Researcher: An arginine stands out on the target, the citrate-binding domain-containing protein of a bacterial ATP-citrate synthase. It sits on a strand and hydrogen-bonds to the backbone of a 64-residue minibinder.

The target sequence is: MDHRGVAGRLVEFPGSLGLLIGGGGASLTIFDAILRHGGEPANYCEIGGNPTPDKVARLTELIVNQPKVERLAVIMNVVNNTQADLIAEGVIRGIIAAGKVPEETIVMFRLPGSGEQRCREILAAHHVAFTDRSVAIDEAALKAVDAVRAVKGTEVRTLT

The starting binder is: DNNILIVRAPSLKDPKLQRAVMKFVEERKDKDDIEEIRKELEKLLKDQGVLDDVEVEFILYKPN

Structure prediction before any mutation:
């Protein structure tokens, strides 16, 4: 959903998992799934169903520039005209603009939509896996939370 | 011009309250009166008994 005077709303929370989420109101469901699985979100947002690469890049940069953000989950639902390749383009640009590495930042990229082949190519160039519609939103959220927890457990053990 | 309203709640760790604030903001996505939104959010937090414990900041981000 796109706001004409104010293009978007970003709610920042204290967690370390950045969320780029949306698609036909799915942001509410996706956020709930992250919380239900015990995730600690860094933010809430609604990116809309067919955002431009520029909008995606700006929002991604804002999310991953938060000091405590360690990982980014990109989880979206199918709505009219969702273009997966344009979203991937924007996400990659936003992460790089923040001075971060996409492979080290993206923990989940689940996005049904058109342009899947180009989306996979863009992500593969940055060593990022694509997750299609065969993985439900709830499962994608669980995988993202689990991946973040595994990293934190490893870091604690290494430091002690 | 694609301004972004940032609602910053850096100490709000309670998942129930995070969900409530998220829903509050989403329900008002078409409203532009930032001061009214701020007052309504403060009322929500006061009704939850946490207003004094939660720091909330409103920022209008203007792209380059």
């Amino acid at each position: 959903m796109d706001h004409r005077g104010v293009a978007g709303r970003l709610v920042e929370f204290p967690g370390s998992l950045g969320l780029l989420i949306g698609g036909g109101g799915a942001s509410l469901t996706i956020f709930d799934a992250i919380l239900r699985h015990g995730g600690e979100p860094a933010n809430y947002c609604e990116i809309g169903g067919n955002p431009t690469p520029d909008k995606v890049a700006r929002l991604t940069e804002l999310i991953v520039n938060q000091p405590k953000v360690e990982r980014l989950a990109v989880i979206m639902n199918v709505v009219n005209n969702t273009q997966a390749d344009l979203i991937a383009e924007g996400v990659i640009r936003g992460i790089i603009a923040a001075g971060k590495v996409p492979e080290e930042t993206i923990v989940m990229f689940r996005l049904p939509g058109s342009g899947e082949q180009r989306c996979r190519e863009i992500l593969a160039a940055h060593h990022v896996a694509f997750t299609d519609r065969s993985v439900a939103i709830d499962e994608a959220a669980l995988k993202a939370v689990d991946a973040v927890r595994a990293v934190k457990g490893t870091e604690v053990r290494t430091l002690t | 011009d694609n301004n972004i309203l940032i609602v910053r709640a850096p100490s709000l760790k309670d998942p129930k309250l995070q969900r409530a604030v998220m829903k509050f903001v989403e329900e008002r996505k078409d409203k532009d009166d930032i001061e009214e939104i701020r007052k309504e959010l403060e009322k929500l937090l006061k009704d939850q008994g946490v207003l004094d414990d939660v720091e909330v900041e409103f920022i209008l981000y203007k792209p380059n």

How do they fit together?

Modeller: Every structure and binding effect here is a computational prediction, with no experiment behind it. That arginine is target R9, held by binder R28, K29 and K31. The binder's first strand pairs with target G8 through E12, its first helix covers target F13, L28, F31 and Y44, and its far end reaches target R58 and L62. The best design so far serves as the reference.

Researcher: Binder K13, in a loop, rests on target P14, and Q18, in the first helix, lies against target F13 and F31. Is a gain, a loss or no change predicted from K13→G/Q18→T?

Modeller: A large loss. The mutant has no reliable placement on the target, so contacts cannot explain it. Glycine may loosen the loop and threonine may strain the helix, but their effects are not separated.

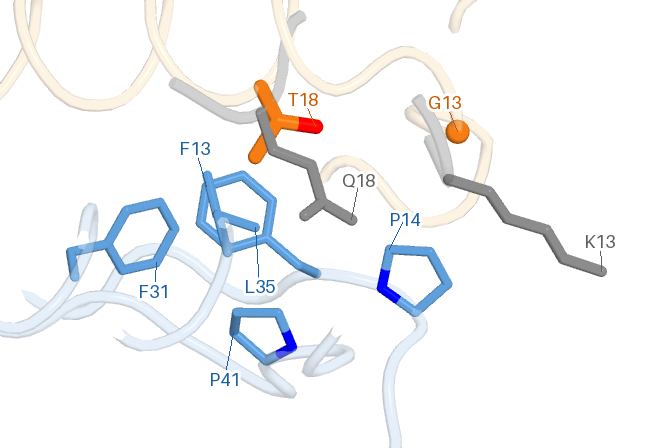
Binder Q18→T/K13→G is shown near target F13, P14, F31 and L35, with old side chains gray, new ones orange and target residues blue. Throughout, dashed lines are the polar contacts of just the one model drawn; the description keeps to bonds found in a majority of the models.

Researcher: N2→S/Q18→L changes that same glutamine and a loop residue that grazes target A7. Is it predicted to improve on the reference?

Modeller: No, it is roughly equal and is not kept. Binder L18 still covers target F13 and F31, and S2 makes a backbone hydrogen bond to target R58. Those aromatic rings seem to accept leucine as well as glutamine.

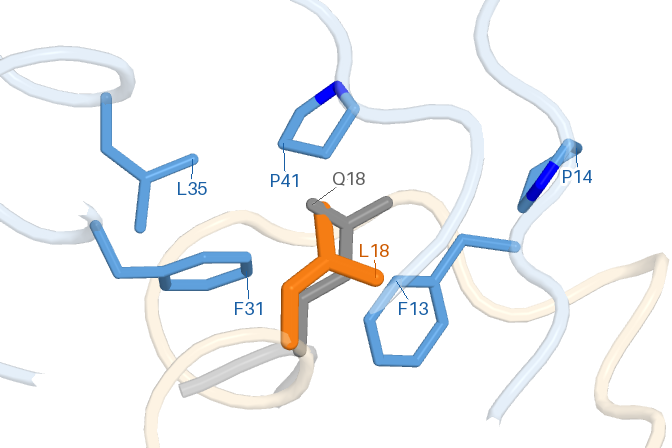
Binder Q18→L is shown with target F13, P14, F31 and L35.

Researcher: Binder L5 pairs with the backbone of target G8 and L10 and leans on R9. Binder A9, just past the strand, pairs with target E12 and touches F13. Would L5→V/A9→K bind less well?

Modeller: Yes, less well in the prediction. The backbone bonds survive, but binder K9 lacks the contact with target F13. Lysine may suit that aromatic neighbour poorly, though the shorter valine could also contribute.

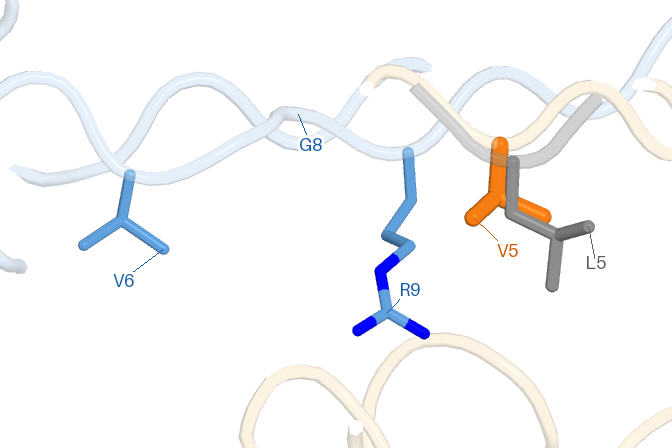
Binder L5→V is shown beside target V6, G8 and R9.

Researcher: Binder S11, in the loop after the strand, only brushes target P14. True or false: S11→A would boost affinity.

Modeller: True, predicted affinity goes up, and this becomes the reference. A11 makes no lasting target contact. Elsewhere, binder I4 meets target L59 and binder R19 meets target L28, while some other packing disappears. The contacts give no clear explanation, though the loop may prefer a different shape.

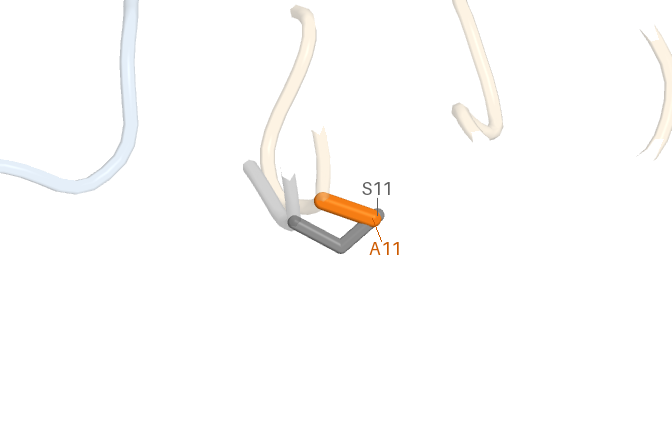
Binder S11→A is shown with no target residue close enough to draw.

Researcher: Binder loop residue L12 touches target F13, and helix residue M22 nestles among target S27, L28, F31 and Y44. Gain, loss or no change from L12→K/M22→R?

Modeller: A large predicted loss. Binder K12 leaves target F13, while R22 keeps most of the old packing and forms a salt bridge with target D32. Putting charges on hydrophobic surfaces probably costs more than the bridge returns, although either replacement could be responsible.

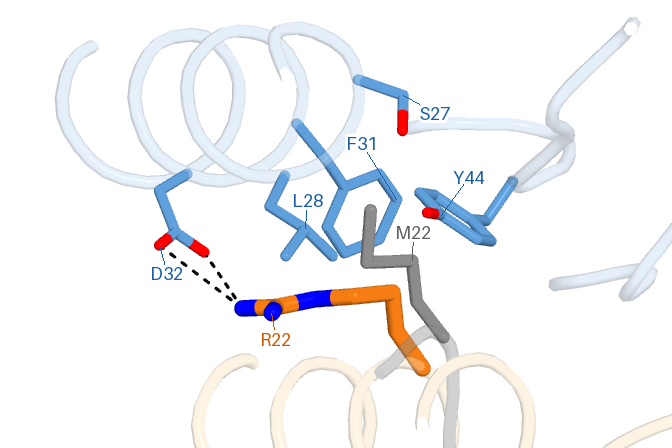
Binder M22→R is shown among target S27, L28, F31, D32 and Y44.

Researcher: Binder V7 pairs with target L10 and E12 and rests on V11. Binder P10, in the loop, skims target E12 and P14. Is V7→I/P10→L predicted to be an improvement?

Modeller: Yes, an improvement, and both replacements carry forward. Binder I7 keeps the same contacts, and binder L10 settles against target E12 and F13. Isoleucine suits a strand and adds hydrophobic bulk, while removing proline may let the loop adjust. Neither can take the credit alone.

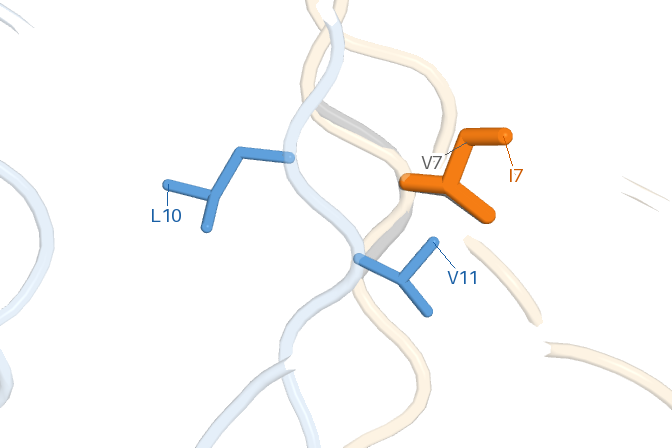
Binder V7→I is shown against target L10 and V11.

Researcher: Binder D1, at the tip of the chain, touches target G5, and A9 lies against target F13 while pairing with E12. Would D1→S/A9→L bind less well than the reference?

Modeller: No, it is predicted to bind better and becomes the reference. Binder S1 hardly meets the target, L9 keeps alanine's partners, and Q18 picks up contact with target F31. Leucine plausibly covers target F13 more fully, but removing the aspartate's charge may matter too.

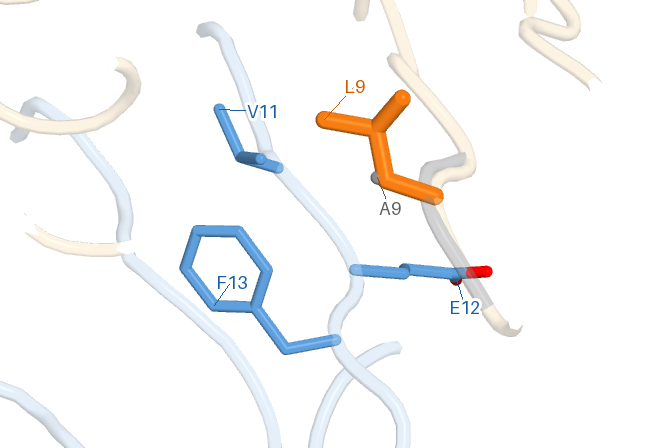
Binder A9→L is shown with target V11, E12 and F13.

Researcher: Binder strand residue I4 fits among target G8, R58, L59 and L62, and K13 now only grazes target P14. True or false: I4→V/K13→N would raise affinity.

Modeller: False; computed affinity stays level, and the reference stands. Both new residues keep the old contacts. A smaller branched side chain apparently suffices in that hollow.

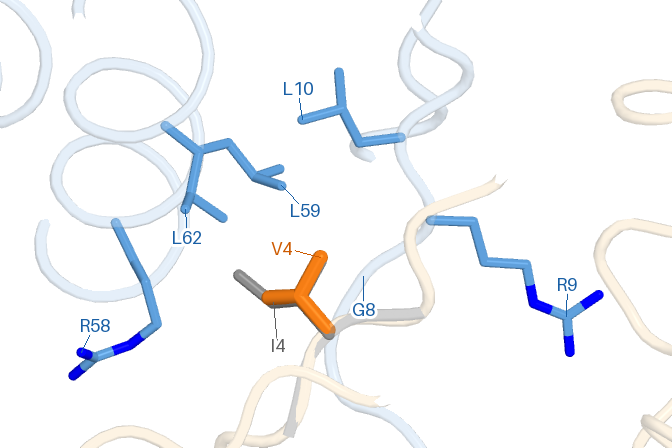
Binder I4→V is shown among target G8, R58, L59 and L62.

Researcher: Binder I7 rests on target V11, and binder L10 on target E12 and F13. Gain, loss or no change from I7→D/L10→R?

Modeller: A predicted loss, despite new salt bridges from binder D7 to target R9 and binder R10 to target E12. Position 10 leaves target F13, and binder K29 loses its backbone bond to target R9. Aspartate is a poor strand former and a poor partner for valine, which may outweigh the charge pairing.

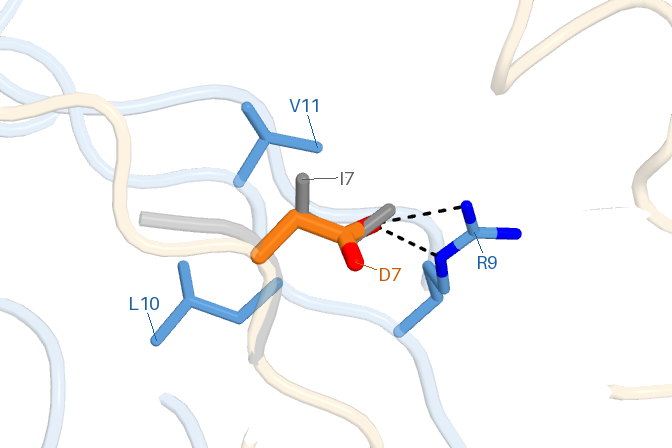
Binder I7→D is shown beside target R9, L10 and V11.

Researcher: Binder N3, just before the strand, bonds backbone to backbone with target A7. Is N3→M expected to improve on the reference?

Modeller: No, it is roughly equal, so N3 stays. M3 adds a backbone bond to target G8, but the side chain probably matters little where the main chain makes the contact.

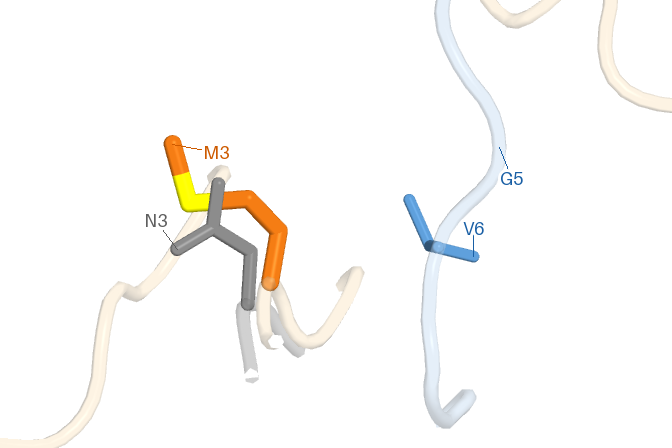
Binder N3→M is shown near target G5 and V6.

Researcher: Binder L5 now touches target V6 alongside its strand pairing, while E35, in the second helix, has no stable target contact. Would L5→R/E35→Q bind less well?

Modeller: Yes, less well as modelled. Binder R5 keeps those contacts but brings a positive charge near target R9, which loses its bond to binder K29. Binder Q35 remains off the interface, so repulsion is the likelier cause, though it is not isolated.

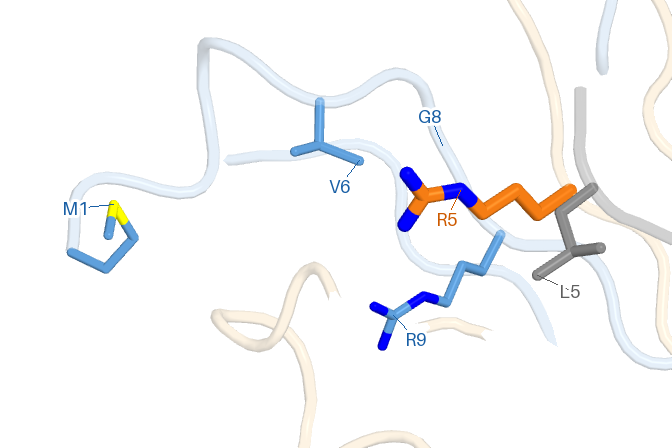
Binder L5→R is shown with target V6, G8 and R9.

Researcher: Binder N2 makes only glancing contact with target A7. True or false: N2→E would boost affinity.

Modeller: False; predicted affinity stays level, and N2 remains. E2 merely brushes target A7 and R58, presumably too loosely for its charge to help.

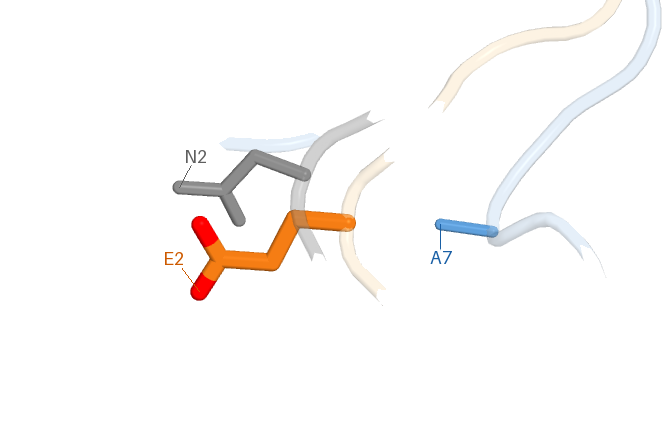
Binder N2→E is shown near target A7.

Researcher: The binder's own D32, in the loop after the first helix, grazes target H3. Gain, loss or no change from D32→N?

Modeller: No change is predicted, and it is not adopted. Binder N32 lies against target R4 and G5, but this peripheral packing seems to add little.

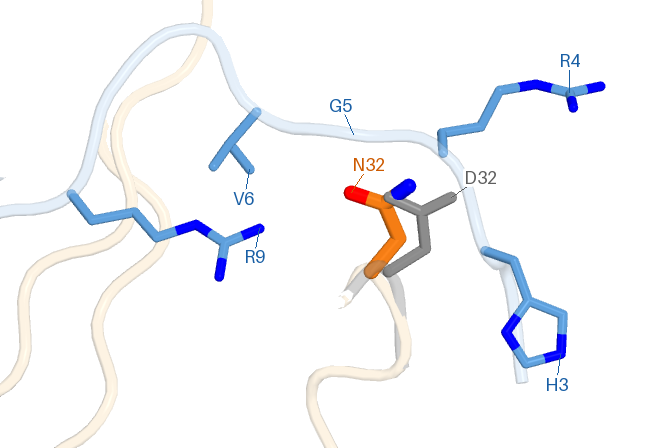
Binder D32→N is shown with target H3, R4 and G5.

Researcher: Binder L10 lies against target E12 and F13. Is L10→Q alone predicted to be an improvement?

Modeller: No, roughly equal, so leucine stays. Q10 only skims target E12 and P14, which suggests that leucine's packing is dispensable. The earlier gain may owe more to binder I7 or to losing the proline.

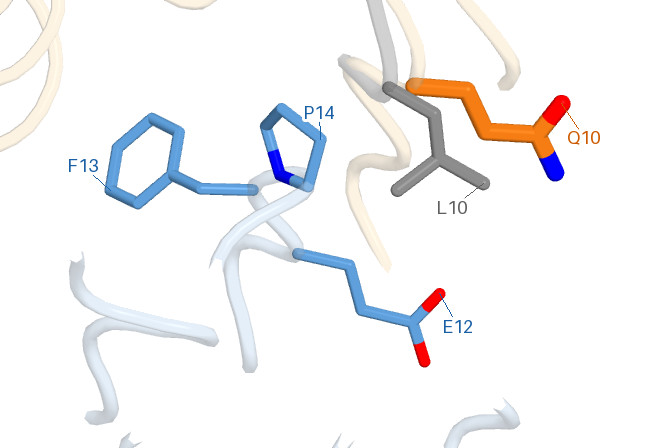
Binder L10→Q is shown beside target E12, F13 and P14.

Researcher: Binder L5 touches target V6, and M22 sits among target S27, L28, F31 and Y44. Would L5→E/M22→H bind less well?

Modeller: No, about as well in the prediction, and the reference is unchanged. Binder E5 forms a salt bridge with target R9, which again loses its bond to binder K29. Binder H22 keeps methionine's neighbours and hydrogen-bonds to target S27. Both may be tolerated, or one may offset the other.

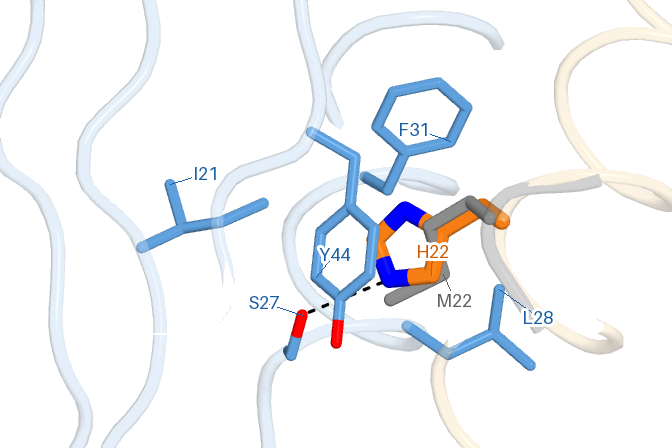
Binder M22→H is shown among target S27, L28, F31 and Y44.

Researcher: Binder I7 pairs with the target strand and covers its V11, and neighbouring R8 forms a salt bridge with target E12. True or false: I7→N/R8→F would raise affinity.

Modeller: False; predicted affinity falls sharply. Both new residues scarcely reach target E12, and the bridge and position 7's backbone bonds are gone. This end of the strand probably peels away once it loses both its hydrophobic and its charged anchor.

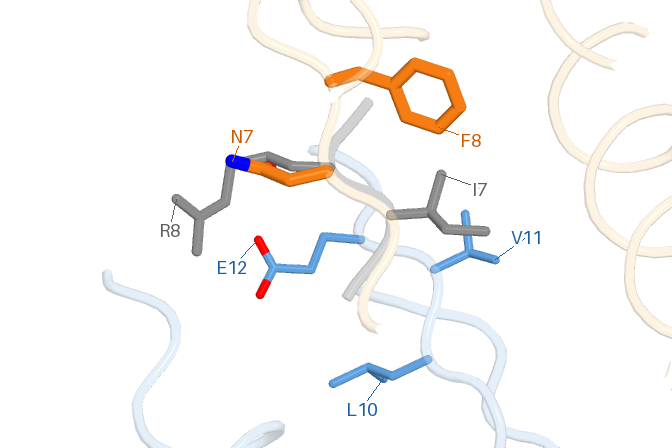
Binder I7→N/R8→F is shown with target L10, V11 and E12.

Researcher: Binder R8 has that bridge, while loop residue K29 bonds through its backbone to target R9 and rests on E46. Gain, loss or no change from R8→H/K29→D?

Modeller: A large predicted loss. Binder H8 hydrogen-bonds to target E12 without a salt bridge, and D29 almost lets go of target R9 and E46. Each replacement removes a positive charge beside a target glutamate, so either could plausibly do the damage.

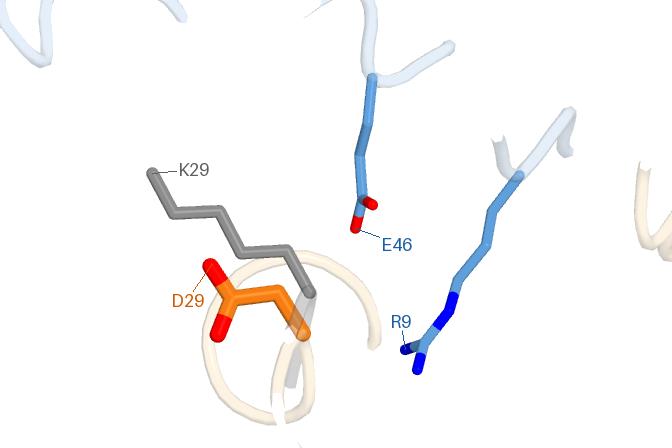
Binder K29→D is shown near target R9 and E46.

Researcher: Which design comes out best overall?

Modeller: The one carrying D1→S/V7→I/A9→L/P10→L/S11→A. It is predicted to bind far better than the start, with a confidently modelled interface.

Its sequence is: SNNILIIRLLALKDPKLQRAVMKFVEERKDKDDIEEIRKELEKLLKDQGVLDDVEVEFILYKPN

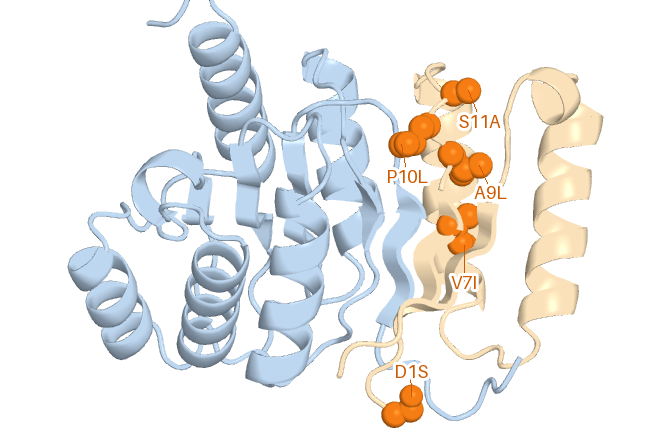
The whole final complex is shown with the target pale blue, the binder pale orange and side chains that differ from the start as orange spheres.

Researcher: What does this target want from a binder?

Modeller: The predictions favor a binder strand paired with target G8 through E12. It carries isoleucine or valine at position 4 against target L59 and L62, a branched hydrophobic residue at 7 against target V11, arginine at 8 for target E12, and leucine at 9 over target F13. Alanine at binder position 11 is the only gain traced to a single replacement.

Along the binder helix, they favor glutamine or leucine at 18 against target F13 and F31, and methionine, or perhaps histidine, at 22 against target L28, F31 and Y44. The best design also keeps binder R19 paired with target D32, and binder K29 beside target E46 with the surrounding backbone holding target R9.

Binder positions 2, 3, 10 and 32 appear tolerant. The warnings all come from paired replacements, but the predictions lean against positive charge at binder positions 5, 9, 12 and 22, aspartate or asparagine at 7, glycine at 13 combined with threonine at 18, and giving up the charges at 8 and 29. They favor preserving strand pairing and hydrophobic packing over adding new salt bridges.